The target was a DUF2487 family protein from Bacillota.

Target sequence: MKWKKADVAQYLEAKEYIDTILIPLIPYQMTGDTELEKNAFQNELTSVLANELEKELTGRIMLTPTYNYVKAADREEEVNRIHSWIEEIQQQPFPHIFLLTLDSSWKKHEQALDGTLLWLPGMKSGDLHSAEMHRFIRDQVEQVSELIRSYW

Starting binder sequence: MSKKKRKELFDLLNDYIMEAEEEEEKNEEKKGEDDRDENEEIAIKILEKLLNEFPDIPIRLLARFIDYLAMVYGVDPEKLEKVADEILKKLRK

Predicted starting complex, target first:
Amino acid sequence: MKWKKADVAQYLEAKEYIDTILIPLIPYQMTGDTELEKNAFQNELTSVLANELEKELTGRIMLTPTYNYVKAADREEEVNRIHSWIEEIQQQPFPHIFLLTLDSSWKKHEQALDGTLLWLPGMKSGDLHSAEMHRFIRDQVEQVSELIRSYW
Amino acid sequence: MSKKKRKELFDLLNDYIMEAEEEEEKNEEKKGEDDRDENEEIAIKILEKLLNEFPDIPIRLLARFIDYLAMVYGVDPEKLEKVADEILKKLRK
């Protein structure tokens, strides 16, 4: 389920079943020409993983809009902004809130986050259409889905 | 190999990757102009750790891990395959 009018209408009729939020965390980084391409690819990969998780866990999970942040910004301030997002989400009955990231810099702040951090390694290269990438995505979706289900 | 054991090995591989990223953060001032060589060295070290811990890893699973490491670090998978063969020869003597 995604943040769309038709999906929200379904949520309103099934609140006791749709109790899990997934928030993708996507960084901006404009430093270095080589890093632009890698950052863009990593952001695409994050979006693909989030969409595949939503498909895998259809019927219980809601995928929010992405949370976008400046890579170089103070992470403690970003934790506070994410806290404000989570407070707003909690106006509805969502006992399970997950934060999906390929950015390892969040691990040091995991205990301060109000949601459960789901970290996966980023990638410096790859083709989203290759067989190797499809296997990688499937493996990661299976692994993360299993972890999410363990909270249920 | 069971699905549970395969998942445990993937978790361990991701733990090694996380450890390597933490080491890079400590050595932030030592960033080289040639990041490709540094990334290759890191991928090889992770592969060495994995094979020392699990020298009997099935070949098909090792191939998947090599493809994965190659994507994470932007390294030629054939180079990692050669390194893996060399490591396994030493461990299986």

All structures were computer models, and every effect on binding was predicted from those models rather than measured.

The first trial applied F10V/E21D/M71I to the starting binder. F10 had grazed target D139 and Q143, and E21 had hydrogen-bonded to target S104. M71 had rested against target M123, M133 and F136, with backbone hydrogen bonds to target K124 and S125. The predicted outcome was a large loss of binding, and the starting design remained the incumbent. The variant could not be placed reliably on the target, and the loss could not be assigned to any one change.

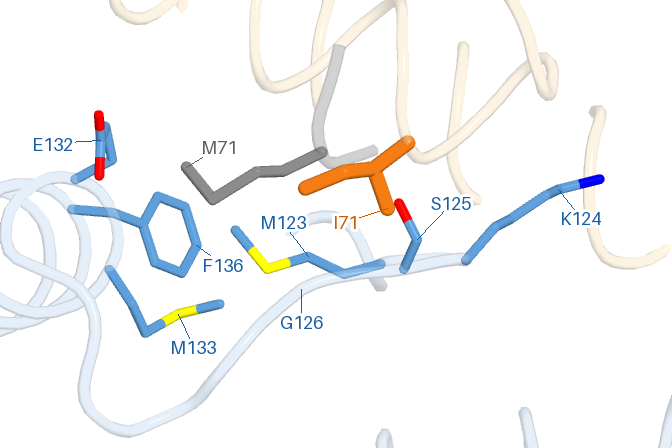
M71I overlaid on the earlier pose, with the old side chain in gray, the new one in orange and target residues including M123, M133 and F136 in blue. In every panel, a dashed line is a polar contact in that particular model; the text counts only contacts that most of the models share.

Trial 2 made the change N14L in binder helix 1, where asparagine had touched target P121. The variant was expected to be about as able to bind as the incumbent and was not kept. Leucine also lay against P121, apparently finding little additional nonpolar surface in this pose.

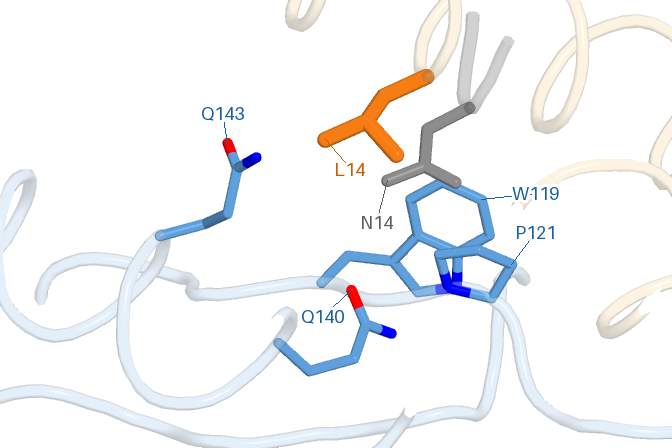
N14L with target W119, P121, Q140 and Q143.

In trial 3, E25N replaced a helix 1 glutamate that had formed a salt bridge with target K108. Predicted affinity hardly moved, and the incumbent stood. Asparagine only brushed target S104, suggesting that the salt bridge had contributed little.

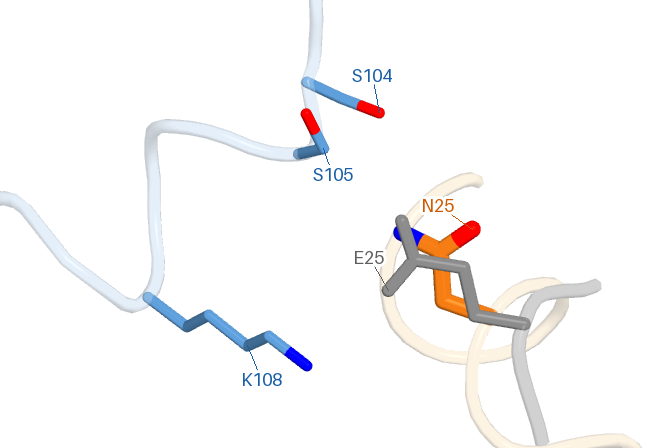
E25N with target S104, S105 and K108.

Trial 4 tested R64F in binder helix 3, where arginine had paired with target D139 while lying near the like-charged target R135. The variant was predicted to perform worse than the incumbent and was discarded. No dependable binding pose emerged. Losing the salt bridge may have cost more than relieving the repulsion gained.

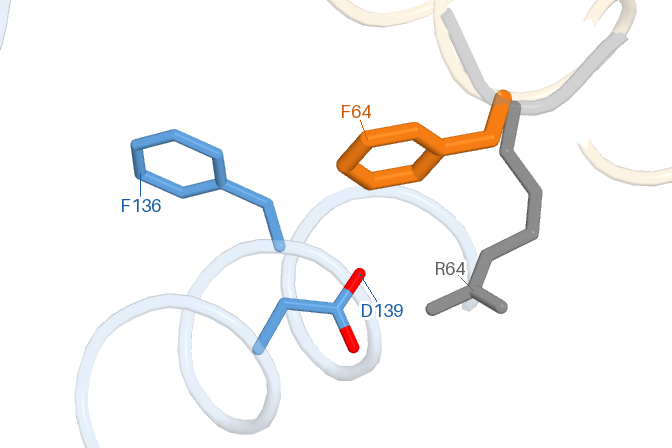
R64F overlaid on the earlier pose, with target F136 and D139.

Trial 5 combined M18Y/I66A/Y68S. M18 had contacted target K107 and W119, Y68 had leaned on target F136, and I66 had made no consistent target contact. Introducing these changes increased predicted affinity, and the variant became the incumbent. The binder shifted on the target. Y18 added target S104 to its partners, S68 still met target F136, and A66 remained without a steady contact. Binder F10 now reached target Q140 and Q143, binder V72 reached target F136, and binder R64 and D67 no longer sat near like charges. The new seating may have explained the gain, but no single change could be credited.

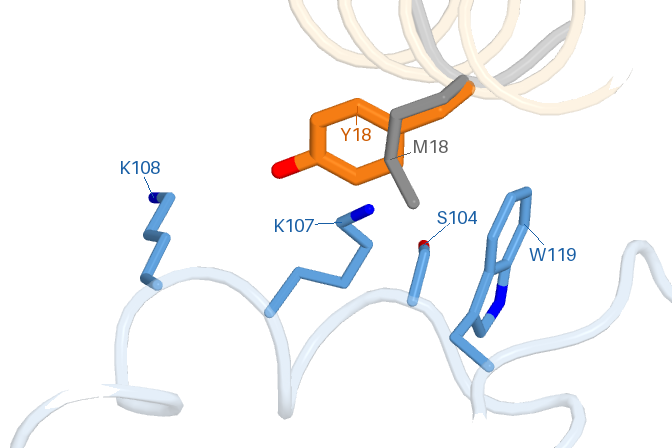
M18Y with target S104, K107, K108 and W119.

In trial 6, K3A removed a lysine near the start of helix 1 that had only skimmed target E146. The variant showed improved binding in the model and was carried forward. Alanine made no lasting target contact, but binder R6 gained a salt bridge with target E146 and binder K7 a hydrogen bond to target S150. The benefit was probably indirect, with the shorter side chain leaving E146 free for R6.

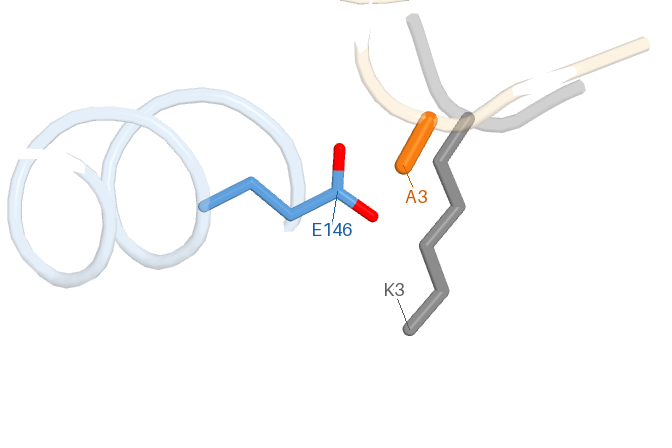
K3A with target E146.

Trial 7 introduced F10W in helix 1, where phenylalanine by then lay against target L120 and Q143. The computed outcome was a loss of binding, so F10 stayed. Tryptophan kept Q143 but lost L120, and the hydrogen bond from binder K7 to target S150 disappeared. The larger ring probably could not settle against the target leucine.

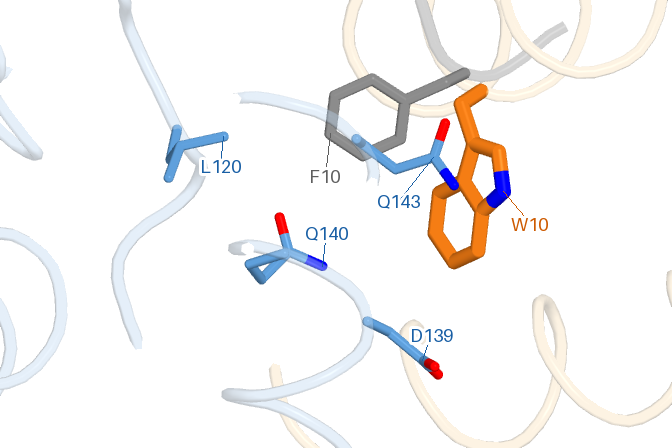
F10W with target L120, D139, Q140 and Q143.

Trial 8 made the change M71V in helix 3, where methionine had spanned target M123, E132, M133 and F136. This was expected to leave the binder far less able to bind, and it was rejected. Valine retained only F136 and the pose shifted. The start of helix 1 picked up contacts, but binder I17 lost target W119 and binder Y18 lost target K107. A short, branched side chain seemed unable to fill the site that methionine anchored.

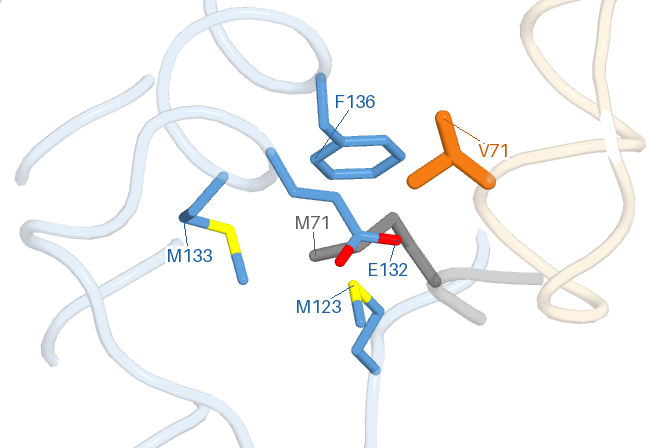
M71V with target M123, E132, M133 and F136.

Trial 9 tested E21D alone, shortening the side chain that had hydrogen-bonded to target S104. Under this change, modelled affinity stayed about level, and glutamate was retained. Aspartate held no steady target contact, so the hydrogen bond appeared dispensable. This pointed to F10V or M71I as the likelier source of the loss in trial 1, although the background had since changed.

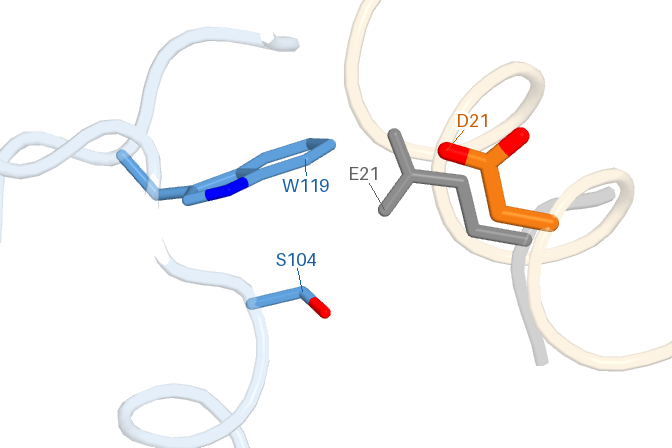
E21D with target S104 and W119.

Trial 10 returned to N14L, with the asparagine now touching target W119 and P121. The variant was predicted to outperform the incumbent and replaced it. Leucine kept those partners and added target L120, while binder S68 gained a hydrogen bond to target Q140. The change had been neutral in trial 2, so the intervening shift in pose had plausibly brought more hydrophobic surface within its reach.

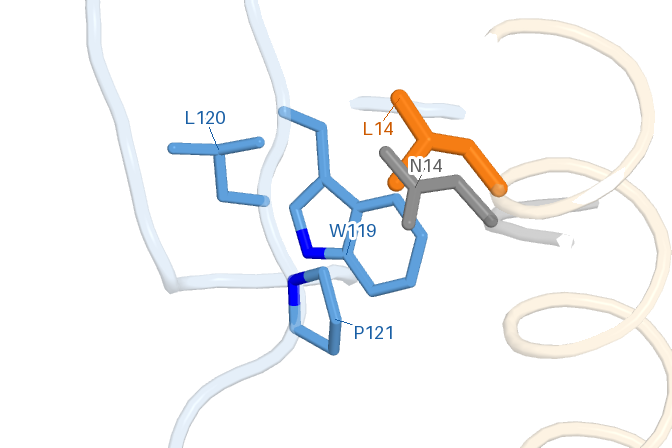
N14L with target W119, L120 and P121.

In trial 11, M71L replaced the methionine lying against target M123, E132, M133 and F136. Introducing leucine decreased predicted affinity, and the change was dropped. Leucine held M123 and F136 but missed E132 and M133, and binder S68 lost a hydrogen bond to target D139. As with valine, hydrophobicity alone seemed insufficient without methionine's length and flexibility.

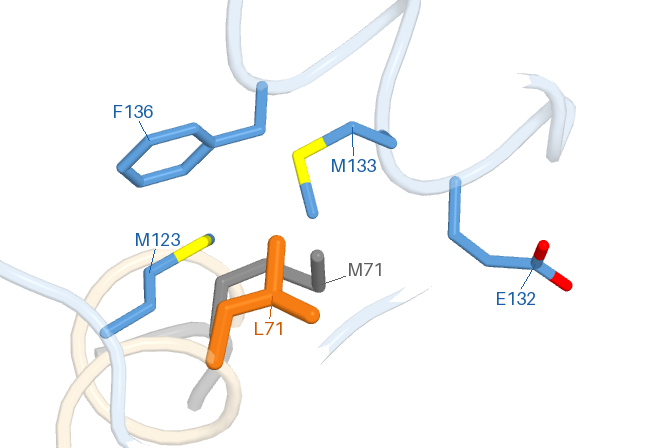
M71L with target M123, E132, M133 and F136.

Trial 12 examined I17Y in helix 1, where isoleucine had rested on target W119 and P121. The variant showed essentially unchanged predicted binding and was not adopted. Tyrosine met the same residues. Binder E24 gained a salt bridge with target K124, but binder E22 lost one with target K108, and binder L14 and E21 lost some packing. These effects may have cancelled.

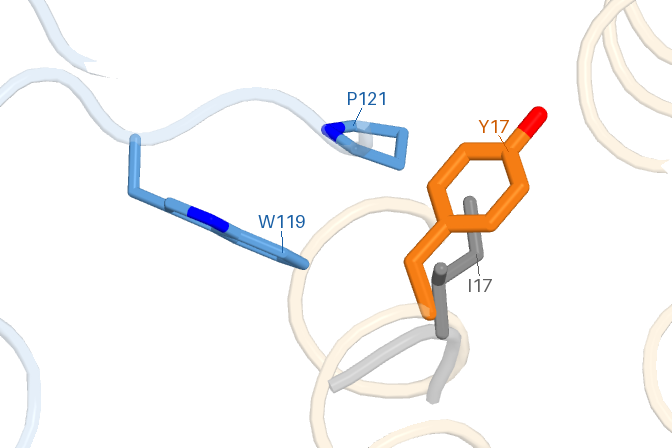
I17Y with target W119 and P121.

In trial 13, Y18F removed the hydroxyl from a helix 1 ring that had contacted target S104, K107 and W119. The outcome was no real change in computed binding, and tyrosine remained. Phenylalanine preserved those contacts, suggesting that the ring mattered more than its hydroxyl.

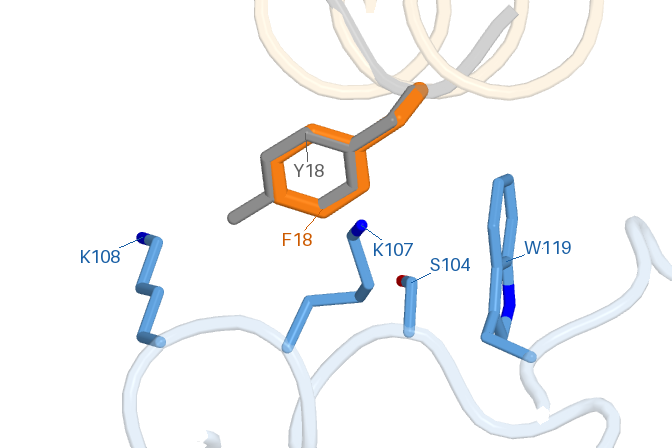
Y18F with target S104, K107, K108 and W119.

Trial 14 applied F10N to the ring then nestled against target L120, Q143 and V144. The binder was predicted to be less able to bind, and the incumbent stood. Asparagine touched only Q143, and binder L14 also lost target L120. Together with F10W, this suggested that the site required a nonpolar group of about phenylalanine's size.

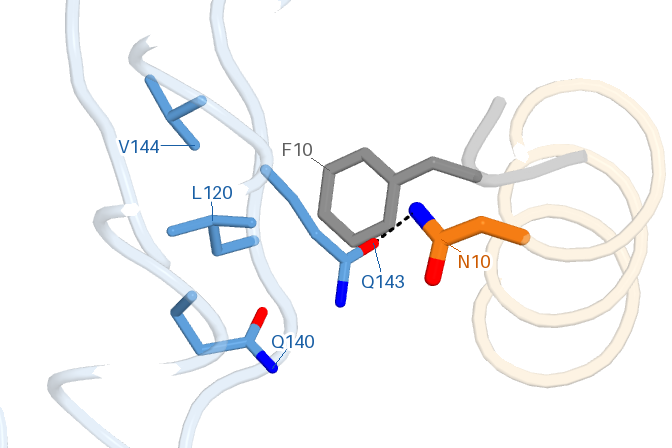
F10N with target L120, Q140, Q143 and V144.

In trial 15, D11K reversed the charge of a helix 1 residue that had made only glancing contact with target L147. Predicted affinity moved upward, and the change was kept. Lysine lay against L147, with no contacts altered elsewhere. Its long aliphatic stem probably suited the leucine better than a short carboxylate had, and its charge may have suited a target helix bearing several acidic residues.

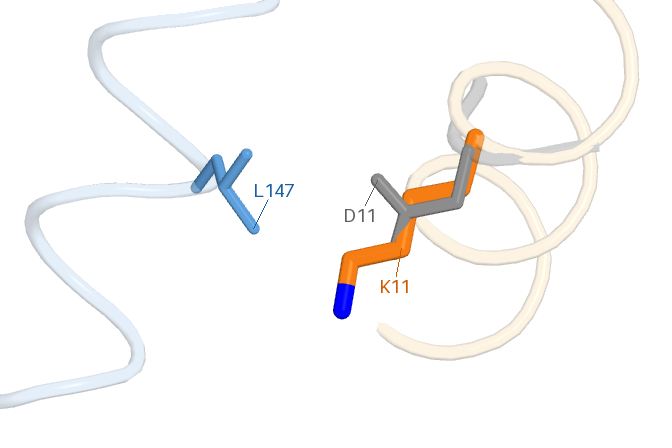
D11K with target L147.

Trial 16 combined R6K/L14I/E21D, all in helix 1. R6 had formed a salt bridge with target E146, L14 had contacted target L120 and P121, and E21 had leaned on target W119. The variant performed worse than the incumbent in the model and was set aside. K6 had no stable partner, I14 exchanged L120 for W119, and D21 scarcely reached W119, which binder I17 also lost. Since E21D alone had been neutral earlier, the lost salt bridge or L120 contact was the likelier cause, though neither was isolated.

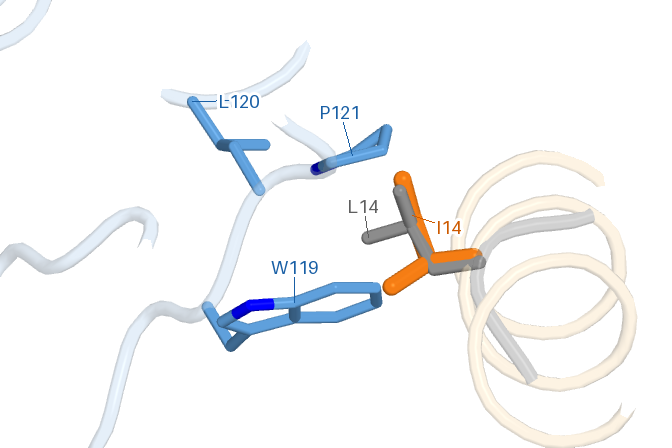
L14I with target W119, L120 and P121.

Trial 17 tested K7V in helix 1, where lysine had lain along target E146, L147 and S150. Introducing valine increased predicted affinity, and the variant became the incumbent. Valine touched the same residues, while binder S68 lost its contact with target F136, so the contacts did not explain the gain. A compact nonpolar side chain may have covered this patch at less cost than a flexible, charged one.

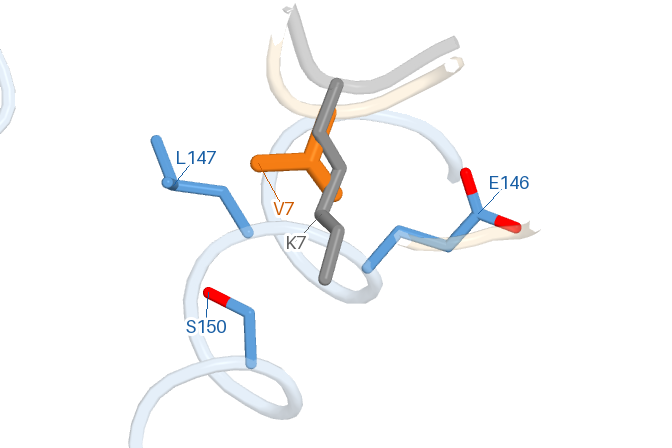
K7V with target E146, L147 and S150.

The best design overall carried K3A/K7V/D11K/N14L/M18Y/I66A/Y68S. It was predicted to bind far better than the starting binder, and its interface was modelled with confidence.

Final binder sequence: MSAKKRVELFKLLLDYIYEAEEEEEKNEEKKGEDDRDENEEIAIKILEKLLNEFPDIPIRLLARFADSLAMVYGVDPEKLEKVADEILKKLRK

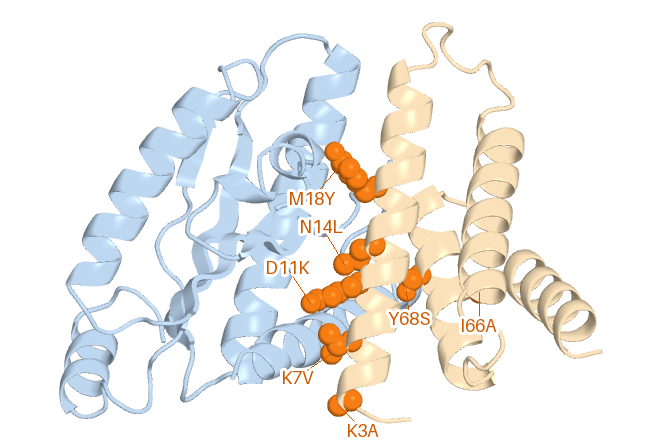
The final complex, with the target in pale blue, the binder in pale orange and side chains that differ from the start as orange spheres.

Overall, the predictions favored a largely nonpolar face on binder helix 1. This placed phenylalanine at position 10 against target L120, Q143 and V144, and leucine at 14 against target L120 and P121. Isoleucine or tyrosine served at 17 over target W119 and P121, as did tyrosine or phenylalanine at 18 beside target K107 and W119. Valine at 7 and lysine at 11 covered target L147, and arginine at 6 paired with target E146 once position 3 was alanine. On helix 3, the predictions favored methionine at 71 among target M123, E132, M133 and F136, and arginine at 64 opposite target D139 and E142. Binder S68 supplied hydrogen bonds to target D139 and Q140, and binder V72 lay against target P121 and F136.

The predictions disfavored branched replacements at binder position 71, a bulkier or small polar residue at 10, phenylalanine at 64, and the seemingly conservative combination R6K/L14I/E21D. They were largely indifferent to the polar contacts of binder E21 and E25.